# Designing a minibinder for a PemK/MazF family toxin

The site on this target poses a problem of mixed chemistry. A loop carrying a methionine lies beside a helical surface of valine and alanines, bordered by acidic and basic side chains. A binder has to cover the nonpolar surface while accommodating the polar groups around it. The target is a type II toxin-antitoxin system PemK/MazF family toxin from Actinomadura rubrisoli.

Target sequence: MAGFRRGGRGRLAPVRRGEVWIVGSRVSGRDQYVLIVGNDLLVESLGSVITVGVEAGEAFAGASMVTVQLTQPFEGTVRAHWVTTVRKDRFERMVGMVDRHTMDVVDAALRAALDL

The starting design is a 93-residue minibinder: MRYKEIFKRQLRKNARGDPELVERIERVLRRARRGGEFTEADLEELMRLAPRLKEVDKTVFLLLELYLKSVAEESKSPEEKRLINRALKKYFQ

Modelled complex:
């Protein structure tokens, strides 16, 4: 069951690993999508969340060891080398969840990107 | 080309519990480099090794998929692209 999720005042739980969110943009006014990859337990203690970037739209050519094709929650591309921390107050709207298999592939891409 | 070295590093780091498997996979990669592209025989050998790779480390198995996708993307050979995409469909879906 999907619900509206926003940090802070909502009744909803905080962000969780595997969720795709729209976050505030100070530069372009265009929606910025991130995929939560950080440890859920750290979110409460740290106030910010480790994410990777997501681009919406049909995957363009450019398959690599750090790009992962998305079909859920929408057609897009996870870019595992676009690692950023995002403060919890920047999370505006939850778009959906990435499925488990795709998250396993993202995990693999992160290991390649970070040499883990 | 550069993705090969990234894949090899992850292979050595994460599949070192089976060094013979690592060596066999690296031999295929060296052979493909000398020939300039993956042949059908190269891909068949990789796919015969892939189940064992998945058993040893699922992460490196998934990285093999990502690596092969990157090779197909960069390839200028329609046949190499076709062979790789066929292998990806058969063994990674």

Its first and fourth helices meet the site, and both contact target Met65. Each mutant is compared with the parent sequence, meaning the best design up to that point, and every substitution is in the binder. All structures and binding effects here are computed, and only experiments could confirm them.

## Lysine 13 to glutamine and leucine 66 to valine

Together, these substitutions are predicted to destabilize the complex greatly. In the parent sequence, Lys13 on the first helix forms a salt bridge with target Asp115, while Leu66 on the fourth rests against target Met65 and Val105. Glutamine removes the charge and valine shortens the nonpolar reach. Either could matter, but the mutant has no reliable pose to examine.

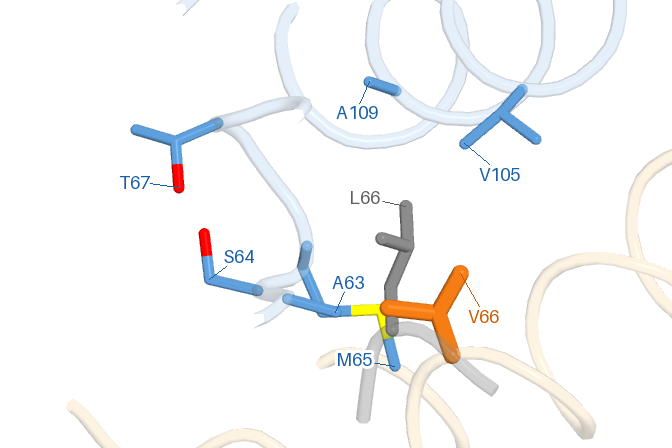
Leucine 66 to valine near target Met65 and Val105, with the old side chain in gray, the new one in orange and target residues in blue. Dashes in these pictures mark polar contacts in a single prediction; the discussion ignores those that don't recur across predictions.

## Phenylalanine 7 to glutamate and serine 70 to leucine

A large destabilization is predicted for this mutant, whose position on the target is uncertain. Phe7, on the first helix, lies against target Met65, and a carboxylate is probably a poor partner for that nonpolar side chain. Ser70, on the fourth, only grazes target Ala63 and Ser64, though the added bulk of leucine could also contribute.

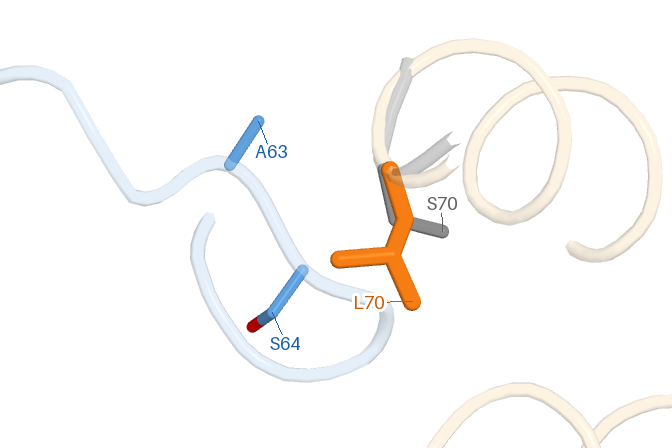
Serine 70 to leucine beside target Ala63 and Ser64, with the mutant overlaid on the earlier design's pose.

## Isoleucine 6 to tyrosine and phenylalanine 7 to valine

This pair is predicted to destabilize the complex severely. Both original side chains touch target Met65. Enlarging one and shrinking the other may spoil their shared fit around it, although no dependable pose emerges to show this.

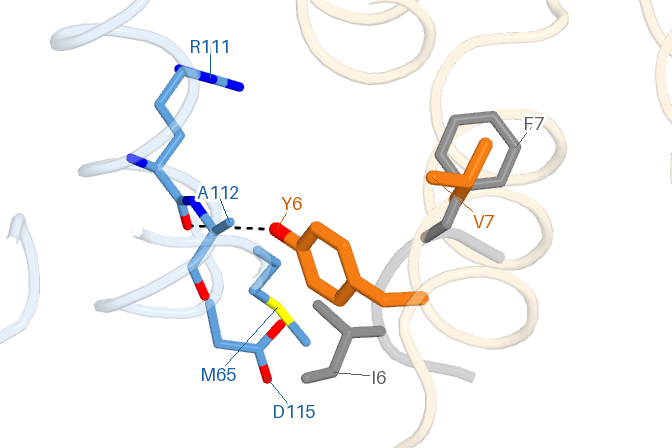
Isoleucine 6 to tyrosine and phenylalanine 7 to valine, with target Met65, Ala112 and Asp115.

## Tyrosine 3 to methionine and lysine 69 to leucine

Predicted stability is essentially unchanged, and the parent sequence stays. Near the start of the first helix, binder Met3 covers target Ser64 and Met65 as tyrosine does, suggesting that this contact needs no aromatic ring. Binder position 69 hardly reaches target Ala63 with either side chain.

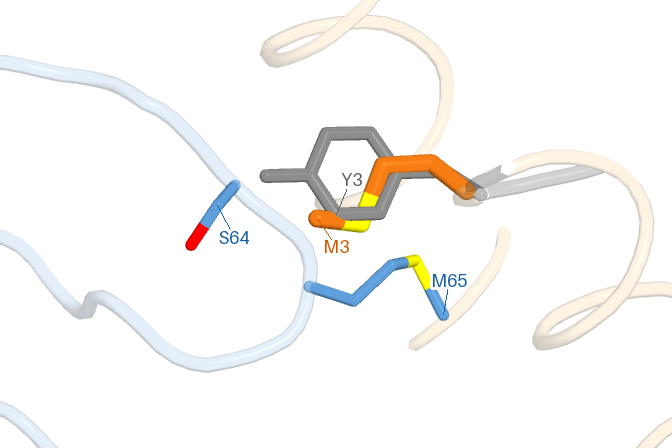
Tyrosine 3 to methionine beside target Ser64 and Met65.

## Arginine 9 to lysine and threonine 59 to valine

Conservative as they look, these substitutions are predicted to destabilize the complex. Arg9, on the first helix, pairs with target Asp115, and Thr59, on the fourth, sits against target Ala108 and Arg111. Lysine keeps the charge but changes its geometry, while valine keeps the shape but loses the hydroxyl. With no trustworthy pose, the cause remains open.

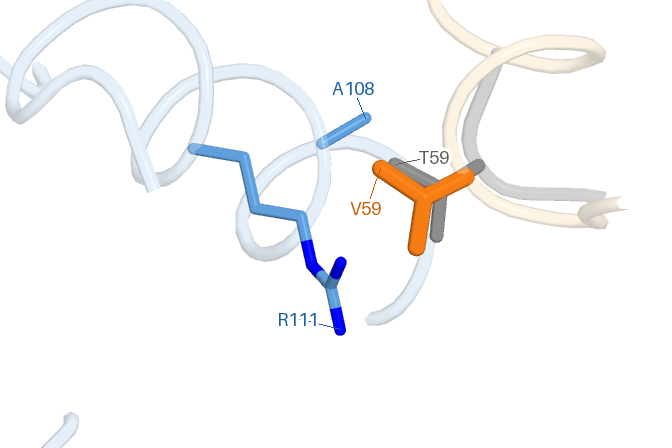
Threonine 59 to valine near target Ala108 and Arg111.

## Leucine 66 to arginine

This substitution alone is predicted to destabilize the complex. The mutant's placement is uncertain, but leucine's contacts with target Met65 and Val105 suggest a reason: a long, charged side chain is a poor replacement in such nonpolar surroundings.

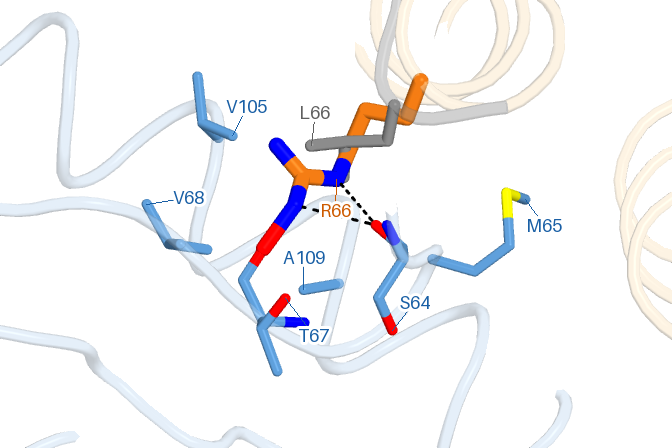
Leucine 66 to arginine among target Ser64, Met65, Thr67 and Val105.

## Leucine 66 to arginine and serine 70 to asparagine

The combination is also predicted to destabilize the complex. Here there is a pose to inspect. Binder Arg66 hydrogen bonds to the backbone of target Ser64 and Thr67, and binder Asn70 to that of target Ala63. Arginine still touches target Val105 but gives up the packing against Met65, and the new bonds apparently do not compensate.

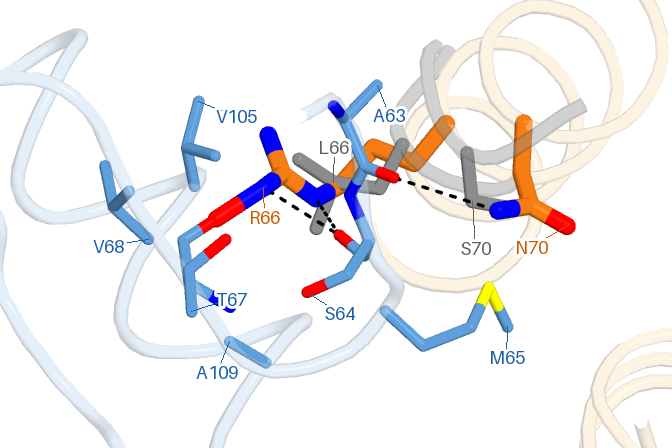
Leucine 66 to arginine and serine 70 to asparagine, with target Ala63, Ser64, Met65, Thr67 and Val105.

## Glutamate 73 to aspartate

This mutant is predicted to leave stability about where it is, and it is not carried forward. Glu73, on the fourth helix, lies along target Ala61, Gly62 and Ala63 and hydrogen bonds to the Gly62 backbone. The shorter aspartate retains only the Ala63 contact, so the longer reach seems dispensable.

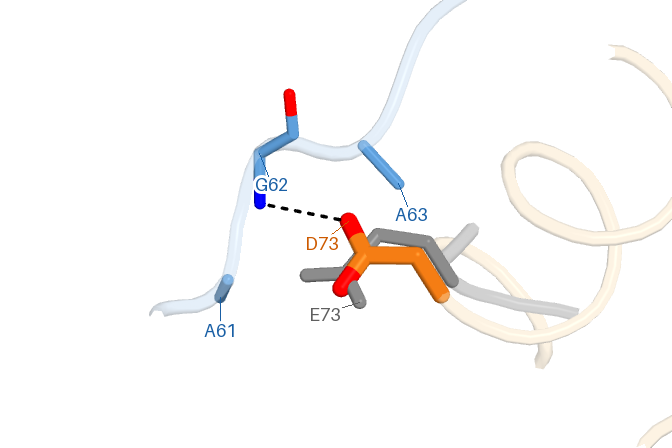
Glutamate 73 to aspartate beside target Ala61, Gly62 and Ala63.

## Leucine 63 to lysine and glutamate 73 to aspartate

Here the prediction is a strong destabilization, with no well-defined pose. Since aspartate 73 is neutral in effect by itself, lysine is the likely cause. Binder Leu63 sits on the fourth helix among target Met65, Ala108 and Ala112, where a positive charge would probably be partly buried and close to target Arg111.

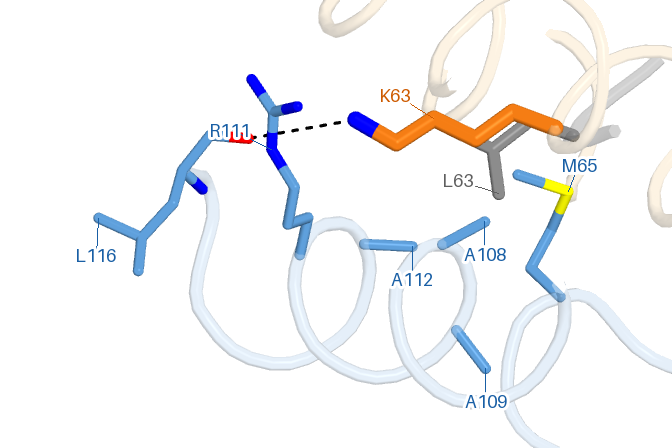
Leucine 63 to lysine among target Met65, Ala108, Arg111 and Ala112.

## Tyrosine 3 to asparagine

This substitution is predicted to stabilize the complex greatly, and the mutant becomes the parent sequence. Binder Asn3 keeps the contacts with target Ser64 and Met65 and adds a hydrogen bond to the Met65 backbone. Binder Ser70 also settles against target Ala63. The short amide seems to supply a polar link to the loop that neither tyrosine nor methionine makes.

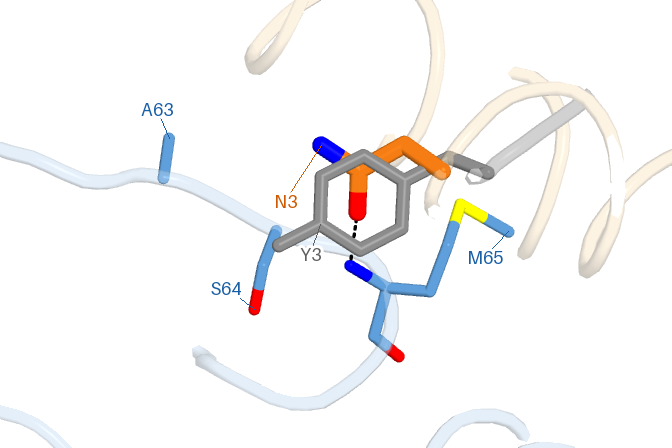
Tyrosine 3 to asparagine beside target Ala63, Ser64 and Met65.

## Leucine 62 to histidine and glutamate 73 to serine

The two together are predicted to stabilize the complex, and both join the parent sequence. On the fourth helix, binder His62 touches target Asp104 and Val105 as leucine does, and its polar ring may better suit this boundary between charged and nonpolar surface. Binder Ser73 lets go of target Ala61 and Gly62 but keeps a hydrogen bond to the Ala63 backbone. Elsewhere, binder Glu65 gains a hydrogen bond to target His101, while binder Leu63 loses touch with target Ala112. Neither substitution can be credited separately.

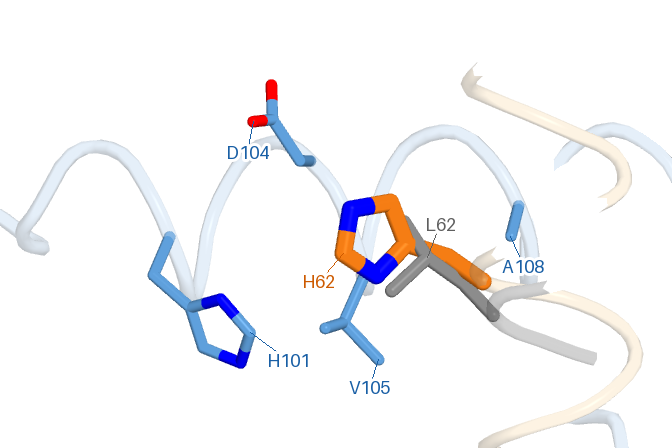
Leucine 62 to histidine with target His101, Asp104, Val105 and Ala108.

## Lysine 58 to proline and threonine 59 to alanine

The complex is predicted to be destabilized by this pair. Lys58, early in the fourth helix, forms a salt bridge with target Asp104, although it also lies near the like-charged target Arg100. Proline makes no lasting contact, whereas binder Ala59 still touches target Ala108 and Arg111. The missing salt bridge is a plausible cause, but the changed backbone or lost hydroxyl may contribute.

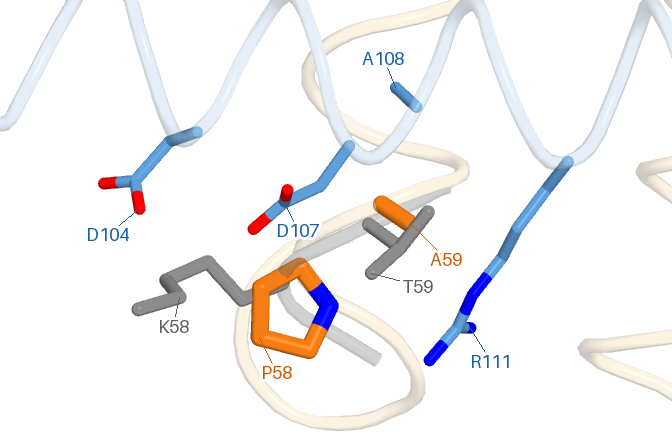
Lysine 58 to proline and threonine 59 to alanine near target Asp104, Ala108 and Arg111.

## Phenylalanine 7 to leucine and leucine 66 to methionine

Both replacements are nonpolar, and together they are predicted to destabilize the complex sharply. Binder Leu7 scarcely reaches target Met65. Binder Met66 keeps target Met65, Val105 and Ala109 but loses Ala108, and binder Asn3 loses its hydrogen bond to the target backbone. This region appears to depend on shape as well as hydrophobicity.

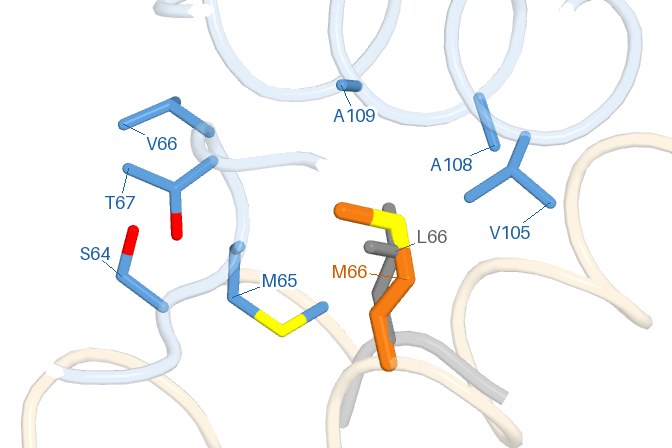
Leucine 66 to methionine among target Met65, Val105, Ala108 and Ala109.

## Asparagine 3 to phenylalanine

A large predicted destabilization follows from this single substitution. The ring still covers target Ser64 and Met65 but cannot hydrogen bond to the backbone, and binder Phe7 loses its contact with Met65. This supports the inference that a small polar side chain serves position 3 better than a bulky one.

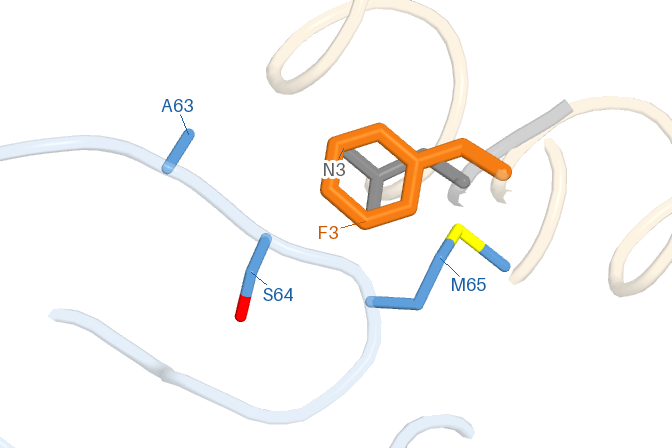
Asparagine 3 to phenylalanine beside target Ala63, Ser64 and Met65.

## Leucine 63 to phenylalanine and phenylalanine 92 to leucine

No appreciable change in stability is predicted, so the parent sequence is retained. Binder Phe63 extends leucine's contacts to target Arg111 and Ala112, but the first helix loses packing against target Ala112, Asp115 and Leu116. These changes may cancel. Position 92, in the binder's terminal loop, only brushes target His101 in either form.

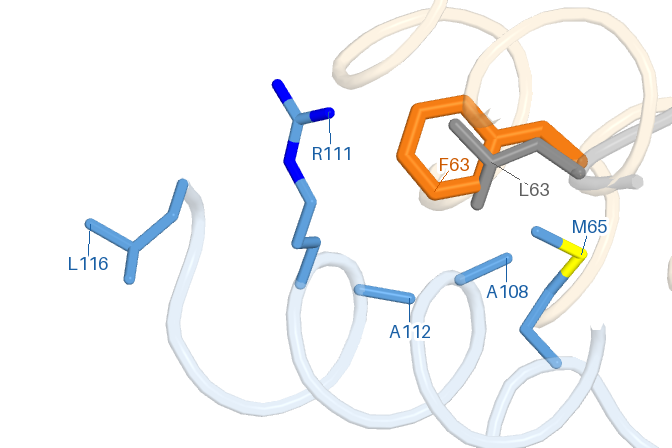
Leucine 63 to phenylalanine among target Met65, Ala108, Arg111 and Ala112.

## Asparagine 14 to tyrosine and serine 70 to valine

These substitutions are predicted to destabilize the complex. On the first helix, Tyr14 keeps asparagine's hydrogen bond to the backbone of target Leu116 and adds packing there, but loses the bond to target Arg111. Binder Val70 adds contact with target Ala63. Meanwhile, binder Asn3 and Phe7 slip from target Ser64 and Met65 respectively, so the added bulk may disturb the fit at the loop.

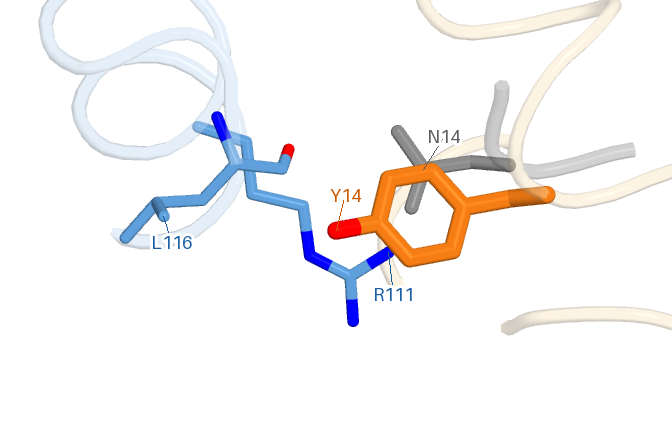
Asparagine 14 to tyrosine beside target Arg111 and Leu116.

## Methionine 1 to leucine and leucine 66 to alanine

For this mutant, the predicted destabilization is large. Binder Ala66 touches only target Met65, leaving behind leucine's contacts with Val105, Ala108 and Ala109. That lost packing is the likelier explanation, though Leu1 at the binder's tip also largely withdraws from target Ser64.

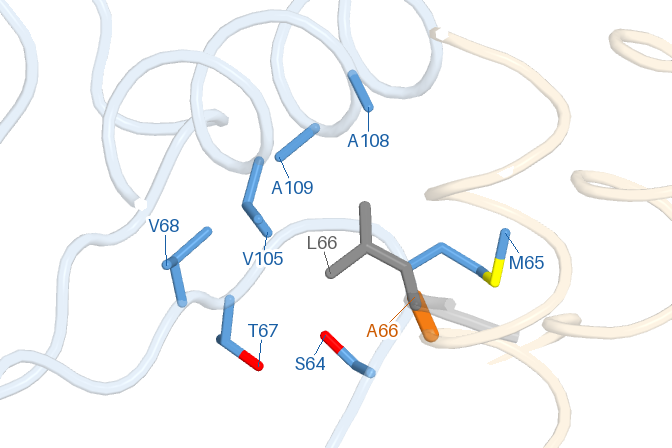
Leucine 66 to alanine among target Met65, Val105, Ala108 and Ala109.

## Threonine 59 to serine and leucine 63 to glutamine

This pair is predicted to stabilize the complex, and both substitutions are kept. Each preserves its packing and adds a hydrogen bond: binder Ser59 to target Arg111, and binder Gln63 to the backbone of target Ala108. Unlike lysine, glutamine brings polarity to position 63 without a charge. The new bonds may outweigh some losses elsewhere, including the bond from binder Glu65 to target His101, but the individual contributions are unresolved.

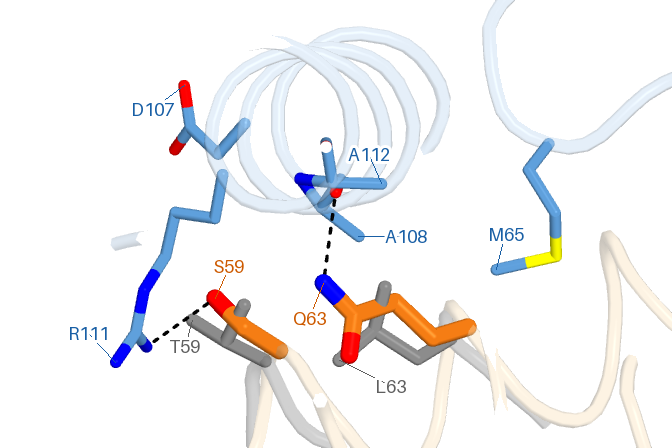
Threonine 59 to serine and leucine 63 to glutamine, with target Met65, Ala108, Arg111 and Ala112.

## The resulting design

The best design carries tyrosine 3 to asparagine, threonine 59 to serine, leucine 62 to histidine, leucine 63 to glutamine and glutamate 73 to serine. It is predicted to form a much more stable complex than the starting design, with a confidently modelled interface.

Final sequence: MRNKEIFKRQLRKNARGDPELVERIERVLRRARRGGEFTEADLEELMRLAPRLKEVDKSVFHQLELYLKSVASESKSPEEKRLINRALKKYFQ

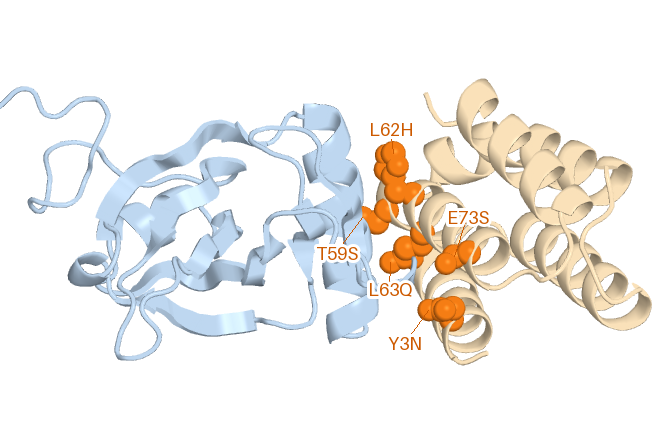
The whole final complex, with the target in pale blue, the binder in pale orange and side chains that differ from the start as orange spheres.

## What this target wants from a binder

The predictions favor a closely fitted nonpolar cover for target Met65, supplied by binder Ile6, Phe7, Leu66 and Tyr67, with Leu66 also reaching target Val105, Ala108 and Ala109. Every mutant altering position 7 or 66 is predicted to be less stable, though only arginine 66 is tested alone.

Around this core, they favor polar side chains that keep their packing while hydrogen bonding to the target. Binder Asn3, bonded to the target Met65 backbone, is the clearest case. Binder Ser59, Gln63 and Ser73 follow the same pattern, but they and His62 are supported only as members of pairs. At the edges, the models favor retaining binder Arg9 and Lys13 against target Asp115, binder Lys58 against target Asp104, and binder Asn14 against target Arg111, again on evidence from paired substitutions.

The predictions argue against a positive charge at binder position 63 or 66 and a bulky side chain at position 3. More tentatively, they disfavor shrinking position 7 or 66 and enlarging Ser70. Extra packing or hydrogen bonding appears useful only when the fit around target Met65 survives.